A leucine near the end of the target's first helix lies among the side chains of a 75-residue helical minibinder. The target is a C-type lectin domain-containing protein from Percomorphaceae, a group of fishes. Nothing here was measured: every structure and every effect on binding comes from computational prediction.

Target sequence: MRRLTVMALVCAIMILARADAETQPVKTPTSCPSDWTGINGRCFQYVQAALTWAEAEKKCLSMGANLASVHSANEYLEIQMIISRVTKGFGRTWLGGTDCQKEGVWLWSDGTPFDYHHCGKFDNRWWREHCLQMNFGENKCWNDVRCSRKLPAVCAKNP

Starting binder: DLLEAAKNYMVRNWRRVGVSEEVISRFQNLSDEELAQFSLKIIKKSKQIASLPTKDERFKFAGVQLEMFLPEKDQ

This is the structural model for those sequences.
Amino acid sequence: MRRLTVMALVCAIMILARADAETQPVKTPTSCPSDWTGINGRCFQYVQAALTWAEAEKKCLSMGANLASVHSANEYLEIQMIISRVTKGFGRTWLGGTDCQKEGVWLWSDGTPFDYHHCGKFDNRWWREHCLQMNFGENKCWNDVRCSRKLPAVCAKNP
Amino acid sequence: DLLEAAKNYMVRNWRRVGVSEEVISRFQNLSDEELAQFSLKIIKKSKQIASLPTKDERFKFAGVQLEMFLPEKDQ
């Protein structure tokens, strides 16, 4: 038992501790207002109120922001850490993605390119699931859902 | 003790990347079986981990996986 545990943990460490990939540009710390978290040059805030997607977008707009776009696995992870810090869990949460204009054509409400795809499958062939949530299912992947669902949200804005 | 050294290595890296002391304490109190189950979860996600180019990102990911692995207390 103990030897198998040691072997498994050491294997996990080797996966985690492997050499860094090709050098990334040095990231400058993001300056954000109080209660906003800096990630990759943008500021993020969790909004706990359960709102429809459109209501959540309007709420973010009132704060000078949009529902958050996600452009890398690192950003998705950092947003999950914000949610965990605030709620002590990983609940379903609105992002700024929608394909309401044309099914299967995903756009961010903040106008940035939809250039990243996190894990999960979208199934909206005959359902009205045109809005993007994060933290869906056991693996906490992103997923399309009815835009009328009421969820908390993450807002993002430029510093 | 090798097991304790391996656990301490995880803890040092998680502290460096900002995992809470509450979560770290719960990790340190895992049974050998639970620790093996968590370790296997990390191994199973090796492809996802490989997509994270820095050690800090990989340890942040493992911290999130630990929080998901730990039982959530009703509130």

Each design is compared with the parent sequence, meaning the best one so far. Changes are always made in the binder.

Is Val64→Ile predicted to strengthen binding? Val64, in the binder's fourth helix, rests on the target's Leu77 and Phe90.

Prediction: Yes, it strengthens binding. Isoleucine keeps both partners and also reaches the target's Gln80 and Met81. Its extra carbon probably fills this largely hydrophobic patch more completely. The change is carried forward.

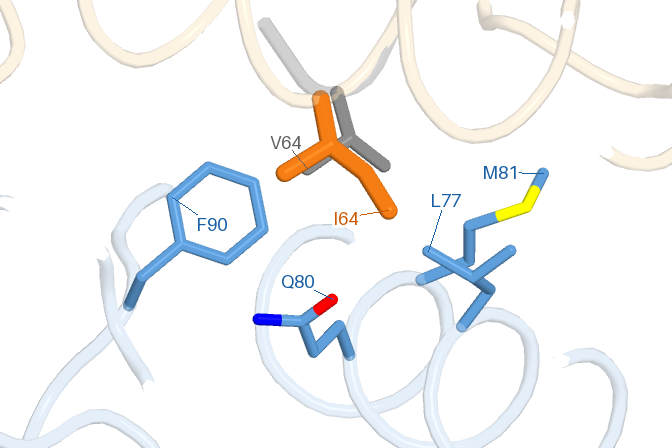
Val64→Ile beside the target's Leu77, Gln80, Met81 and Phe90, with the old side chain gray, the new one orange and target residues blue. Only one of the repeated predictions is pictured each time, with dashes for its possible hydrogen bonds; some don't hold up in repeat predictions, and the text doesn't count them.

With Pro53→Lys + Pro71→Glu, is modelled binding tightened or loosened? Pro53, in a binder loop, forms a backbone hydrogen bond with the target's Ala21 and touches its Glu22. Pro71, in the fourth helix, has no lasting target contact.

Prediction: Tightened, by the look of it. Lys53 keeps the backbone bond, lies against both target residues and forms a salt bridge with Glu22, while Glu71 only grazes the target's Lys88 and Gly89. The charge pairing is a plausible cause, but neither change is tested alone. Both join the parent sequence.

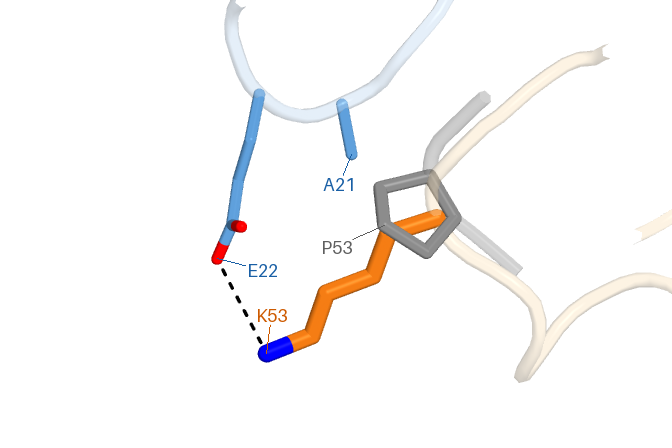
Pro53→Lys with the target's Ala21 and Glu22.

Does the Leu52→Phe variant represent an improvement in predicted binding? Leu52, in the same binder loop, only brushes the target's Ala73 and Leu77.

Prediction: Yes, an improvement. Phenylalanine settles against both residues, so the larger ring seems to span a gap that leucine leaves open. Phe52 is kept, alongside Lys53, Ile64 and Glu71.

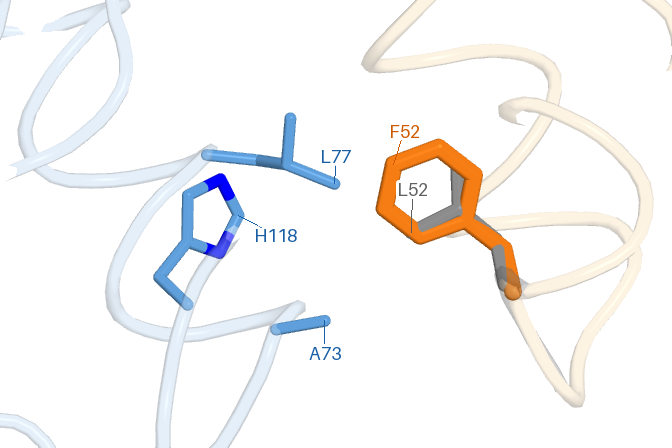
Leu52→Phe near the target's Ala73, Leu77 and His118.

Suppose Ile42→Thr + Ile43→Val were introduced. What would happen to predicted binding? Both sit in the binder's third helix, facing the target's first. Ile42 touches the target's Ala12 and Leu16, and Ile43 its Ala8, Cys11, Ala12 and Ile15.

Prediction: Probably little change at all. Thr42 loses Leu16 and Val43 loses Ala8, but the binder's Ser39 and Leu40 pick up contacts on the same target helix, which may compensate. The parent sequence stays.

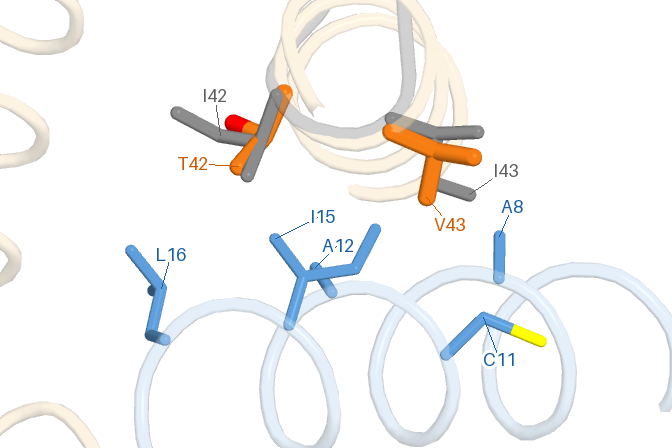
Ile42→Thr + Ile43→Val along the target's Ala8, Cys11, Ala12, Ile15 and Leu16.

Is Phe52→Leu + Ile64→Val expected to strengthen binding? Phe52 covers the target's Ala73 and Leu77, and Ile64 its Leu77, Gln80, Met81 and Phe90.

Prediction: No, binding gets much weaker, and the pair is dropped. Leu52 makes only glancing contacts, Val64 retains just Gln80 and Phe90, and the binder's Glu57 also comes off the target's Leu77. The loss cannot be divided between the changes, though it agrees with the earlier gain from each larger residue.

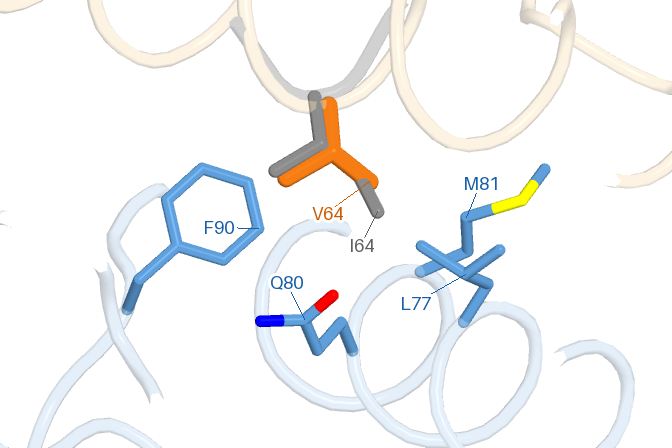
Ile64→Val with the target's Leu77, Gln80, Met81 and Phe90.

With Lys53→Tyr, is computed binding tightened or loosened? Lys53 holds the target's Ala21 through the backbone and its Glu22 through a salt bridge.

Prediction: Loosened considerably, by the look of it. Tyrosine lies against the target's Gln24 and Pro25 instead, and both polar links disappear. Lost charge is probably only part of the reason, since the original proline is also uncharged yet makes the backbone bond. The ring may not fit that arrangement. Lys53 stays.

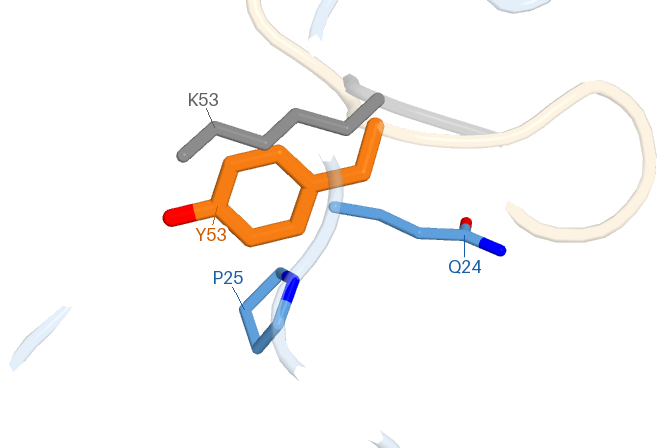
Lys53→Tyr by the target's Gln24 and Pro25, with the old binder laid onto the new pose.

Does the Phe59→Met variant represent an improvement in modelled binding? Phe59, in the binder's fourth helix, leans on the target's Leu16.

Prediction: No; binding is neither better nor worse. Methionine meets Leu16 too, suggesting that this contact needs no aromatic ring. The parent sequence keeps Phe59.

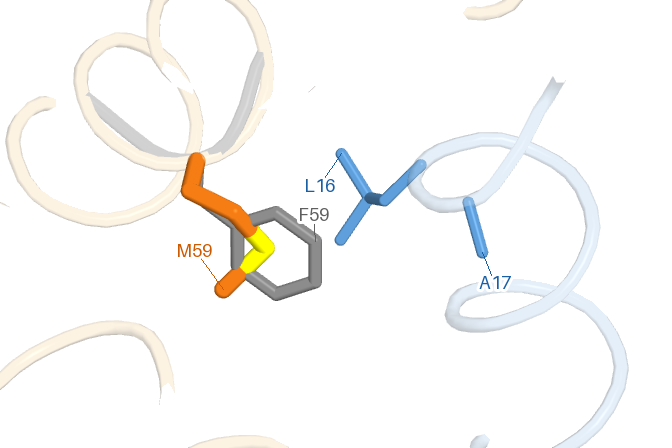
Phe59→Met next to the target's Leu16 and Ala17.

Suppose Ile64→Tyr were introduced. What would the binding be expected to do? Ile64 sits among the target's Leu77, Gln80, Met81 and Phe90.

Prediction: It would probably weaken sharply. Tyrosine keeps only Phe90, the binder shifts on the target, and the hydrogen bond from the binder's Lys45 to the target's Asn139 is lost. A patch that favors isoleucine over valine apparently has no room for a long, rigid ring with a polar tip. Ile64 remains.

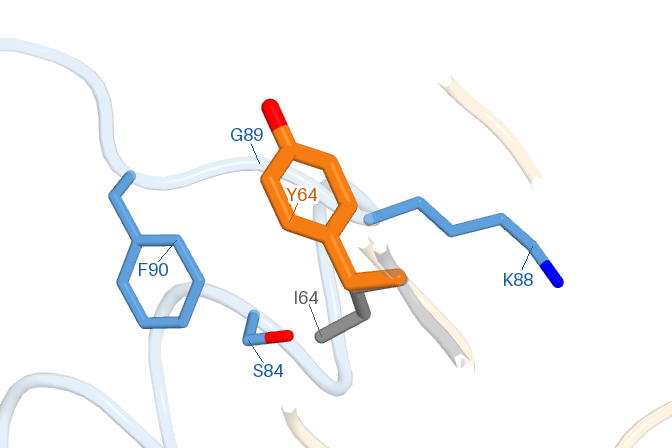
Ile64→Tyr near the target's Ser84, Lys88, Gly89 and Phe90, with the old binder laid onto the new pose.

Is Leu35→Phe + Arg58→Tyr predicted to strengthen binding? Leu35, in the binder's third helix, touches the target's Thr5 and Leu9. Arg58, in the fourth, lies along the target's Leu16 and Arg18, hydrogen-bonds to their backbone and forms a salt bridge with its Asp20.

Prediction: No, binding gets far weaker. Phe35 has no stable contact, and Tyr58 touches only the target's Ile15. The binder shifts, and its Leu2 and Leu3 leave the start of the target's first helix. Tyrosine cannot reproduce arginine's charge and multiple hydrogen bonds, but either change could be responsible. Neither is kept.

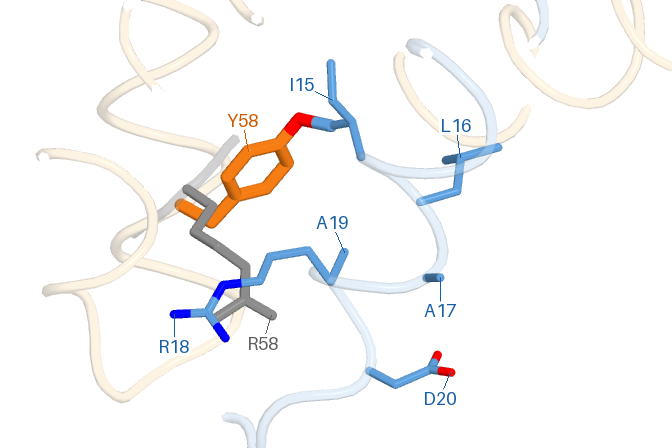
Arg58→Tyr beside the target's stretch from Ile15 to Asp20.

With Ile43→Arg, is predicted binding tightened or loosened? The binder's Ile43 lies across the target's Ala8, Cys11, Ala12 and Ile15.

Prediction: Seemingly neither. Arginine still touches Cys11 and Ile15, perhaps using the nonpolar stem of its side chain while the charged tip stays in water. The parent sequence is unchanged.

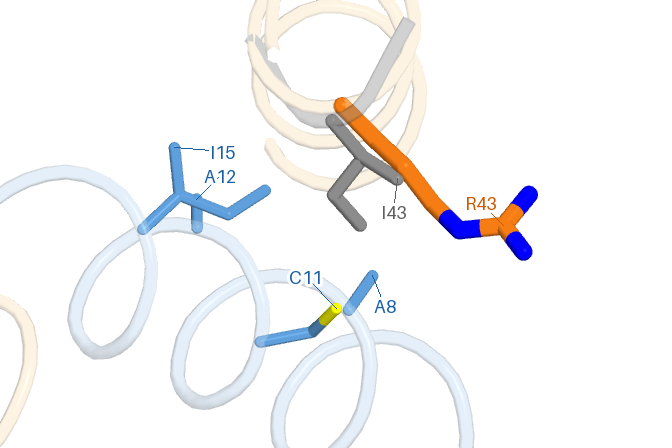
Ile43→Arg with the target's Ala8, Cys11, Ala12 and Ile15.

Does the Phe59→Leu variant represent an improvement in computed binding? The ring of the binder's Phe59 rests against the target's Leu16.

Prediction: No; binding is about level, and Phe59 stays. Leucine scarcely reaches Leu16. Taken with the methionine result, this suggests that the contact contributes little, possibly because other binder residues also cover Leu16.

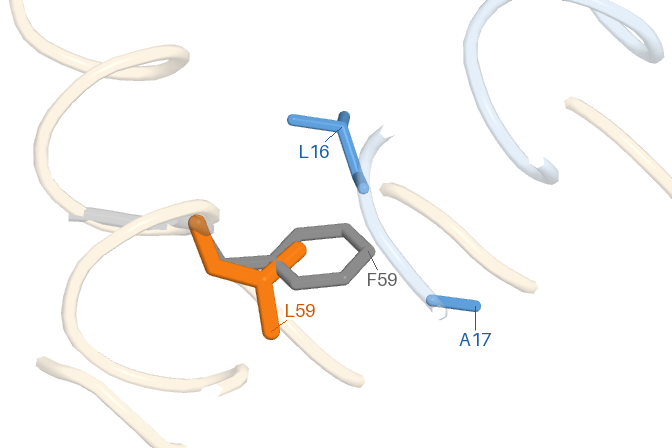
Phe59→Leu near the target's Leu16 and Ala17.

Suppose Met10→Ile were introduced. What would happen to modelled binding? Met10, in the binder's first helix, stretches over the target's Leu9, Ile13 and Leu16.

Prediction: Probably little change at all. The shorter isoleucine keeps only a faint contact with Leu16, and the contacts do not explain why that costs so little. Met10 is retained.

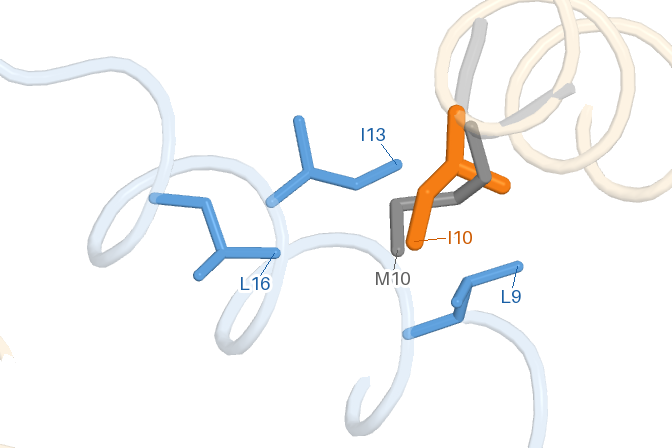
Met10→Ile facing the target's Leu9, Ile13 and Leu16.

Is Glu57→Pro expected to strengthen binding? Glu57, early in the binder's fourth helix, hydrogen-bonds to the backbone of the target's Asn74 and lies against Asn74 and Leu77.

Prediction: No, binding gets much weaker. Proline loses the hydrogen bond and hardly meets either residue. The binder's Lys53 also loses its backbone bond to the target's Ala21, so proline's rigid backbone may disturb the neighboring loop as well. Glu57 stays.

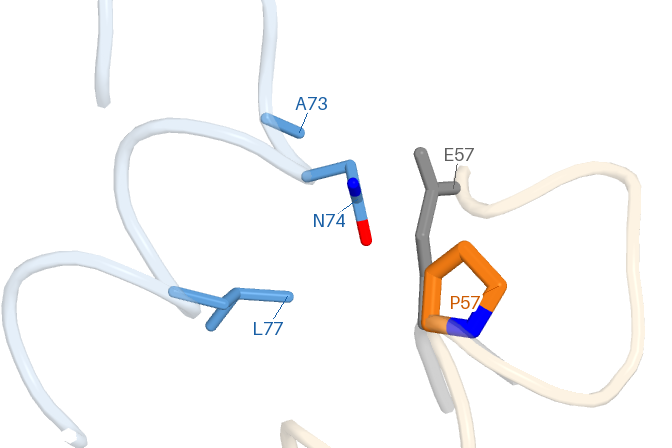
Glu57→Pro beside the target's Ala73, Asn74 and Leu77.

With Glu67→Met, is modelled binding tightened or loosened? Glu67, further along that binder helix, hydrogen-bonds to the target's Ser84 and touches its Phe90.

Prediction: Seemingly neither. Methionine gives up the hydrogen bond but stays on Phe90. The bond may be worth little, or a more hydrophobic contact may offset its loss. The change is not adopted.

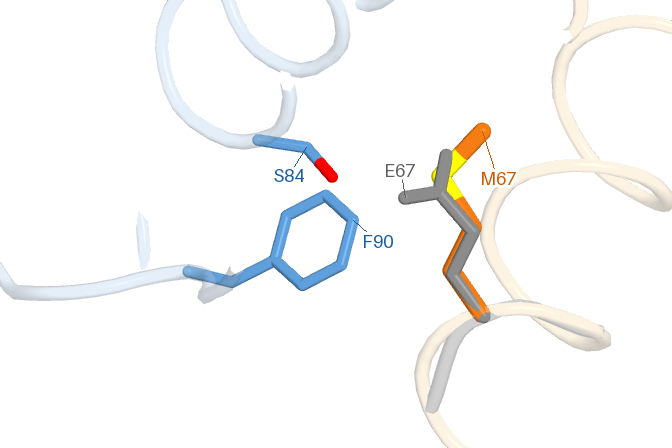
Glu67→Met with the target's Ser84 and Phe90.

Does the Phe69→His variant represent an improvement in predicted binding? Phe69, in the binder's fourth helix, makes no consistent contact with the target.

Prediction: No; binding is neither better nor worse. Histidine makes none either, as fits a position outside the interface. The parent sequence stands.

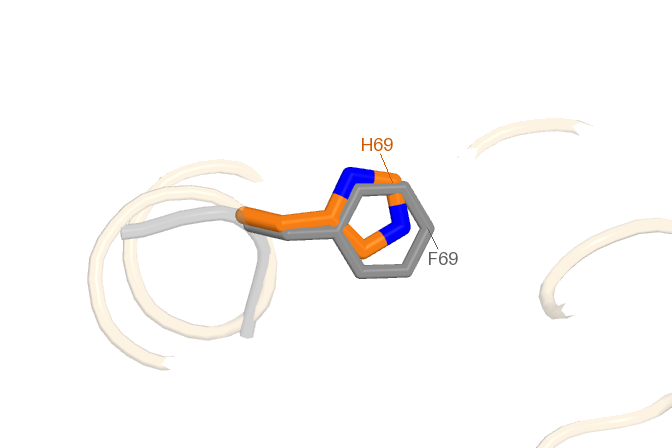
Phe69→His, with no target residue close enough to be drawn.

Suppose Phe52→Val were introduced. What would happen to computed binding? Phe52 extends from the binder loop to the target's Ala73 and Leu77.

Prediction: It would probably weaken a great deal. Valine reaches neither and merely skims the target's Arg18. The binder's Glu57 also loses the target's Leu77, and its Lys60 loses the target's Met81. As with leucine, a smaller side chain seems unable to bridge the gap. Phe52 remains.

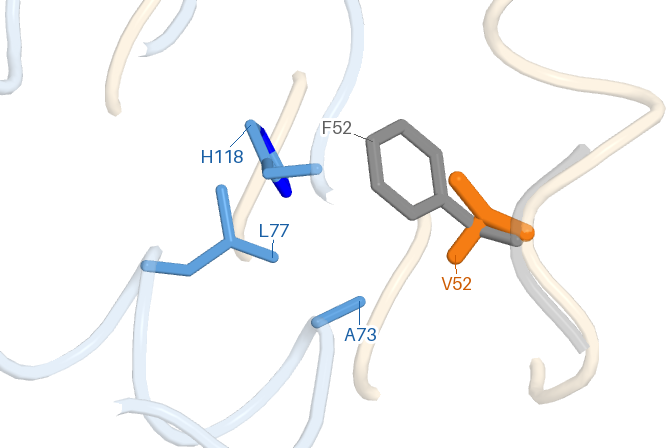
Phe52→Val near the target's Ala73, Leu77 and His118.

Is Ile42→Val predicted to strengthen binding? Ile42, in the binder's third helix, meets the target's Ala12 and Leu16.

Prediction: No, binding stays about the same. Valine preserves both contacts, so the extra carbon appears dispensable here, unlike at binder position 64. The parent sequence keeps Ile42.

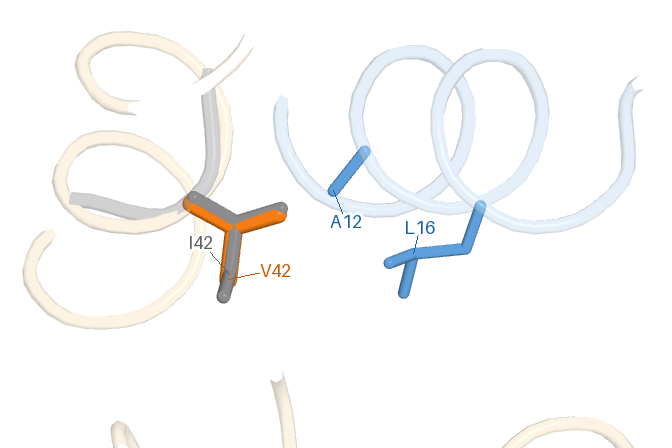
Ile42→Val against the target's Ala12 and Leu16.

With Ala50→Gln, is expected binding tightened or loosened? Ala50, at the end of the binder's third helix, is in light contact with the target's Arg18.

Prediction: Seemingly neither. Glutamine lies more fully against Arg18 but forms no hydrogen bond with it, and simple contact between flexible polar side chains may offer little. Ala50 stays.

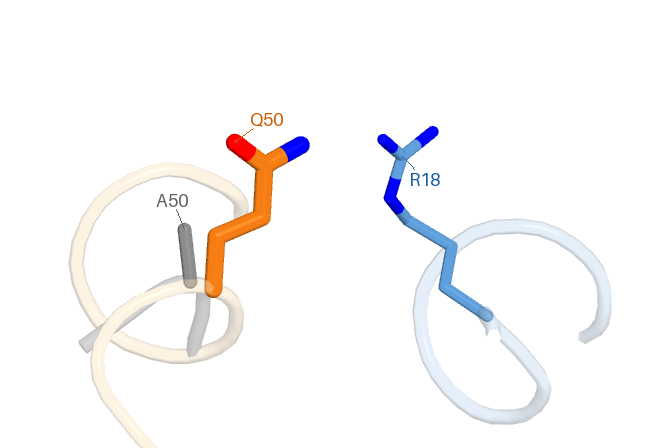
Ala50→Gln next to the target's Arg18.

Does the Lys45→Gln variant represent an improvement in modelled binding? Lys45, in the binder's third helix, hydrogen-bonds to the target's Asn139.

Prediction: No, a regression. Glutamine has no lasting target contact. Although it can form hydrogen bonds, it is shorter and uncharged, and probably cannot reach Asn139. Lys45 is kept.

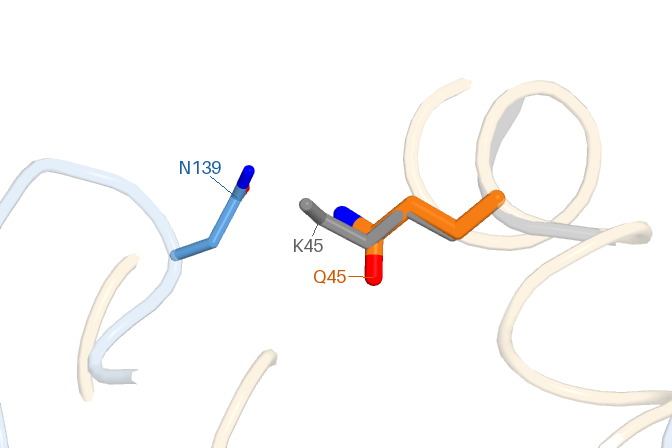
Lys45→Gln near the target's Asn139.

The best design overall carries Leu52→Phe + Pro53→Lys + Val64→Ile + Pro71→Glu. Its predicted binding is far better than that of the starting binder, and its interface is modelled with confidence.

Final binder: DLLEAAKNYMVRNWRRVGVSEEVISRFQNLSDEELAQFSLKIIKKSKQIASFKTKDERFKFAGIQLEMFLEEKDQ

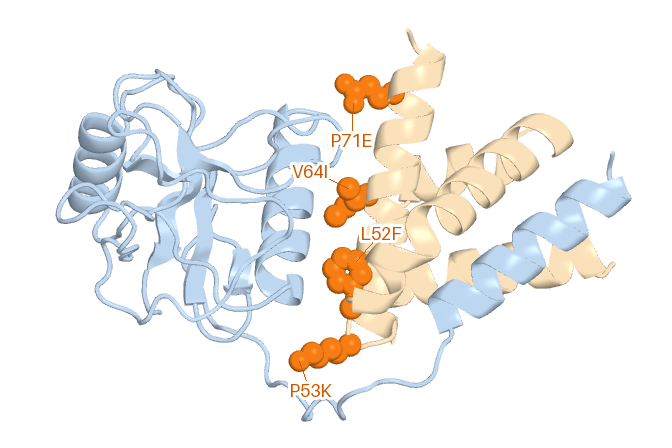
The whole final complex, with the target pale blue, the binder pale orange and the side chains that differ from the start as orange spheres.

The predictions favor a binder that fits closely around the target's Leu77. That means a large nonpolar side chain, phenylalanine among those tried, at binder position 52, and isoleucine at 64 to reach the target's Met81 and Phe90 as well. Around this patch they favor polar anchors: the binder's Lys53 for the target's Ala21 and Glu22, Glu57 for its Asn74, and Lys45 for its Asn139. The binder's Arg58, which caps the target's first helix and pairs with its Asp20, looks worth keeping, though it is never changed alone.

Binder positions 10, 42, 43 and 59, along the target's first helix, tolerate the replacements tried without predicted gain, as do 50, 67 and 69. The changes to avoid, by these predictions, are smaller side chains at 52 or 64, tyrosine at 53 or 64, proline at 57, glutamine at 45, and the pairing of Phe35 with Tyr58.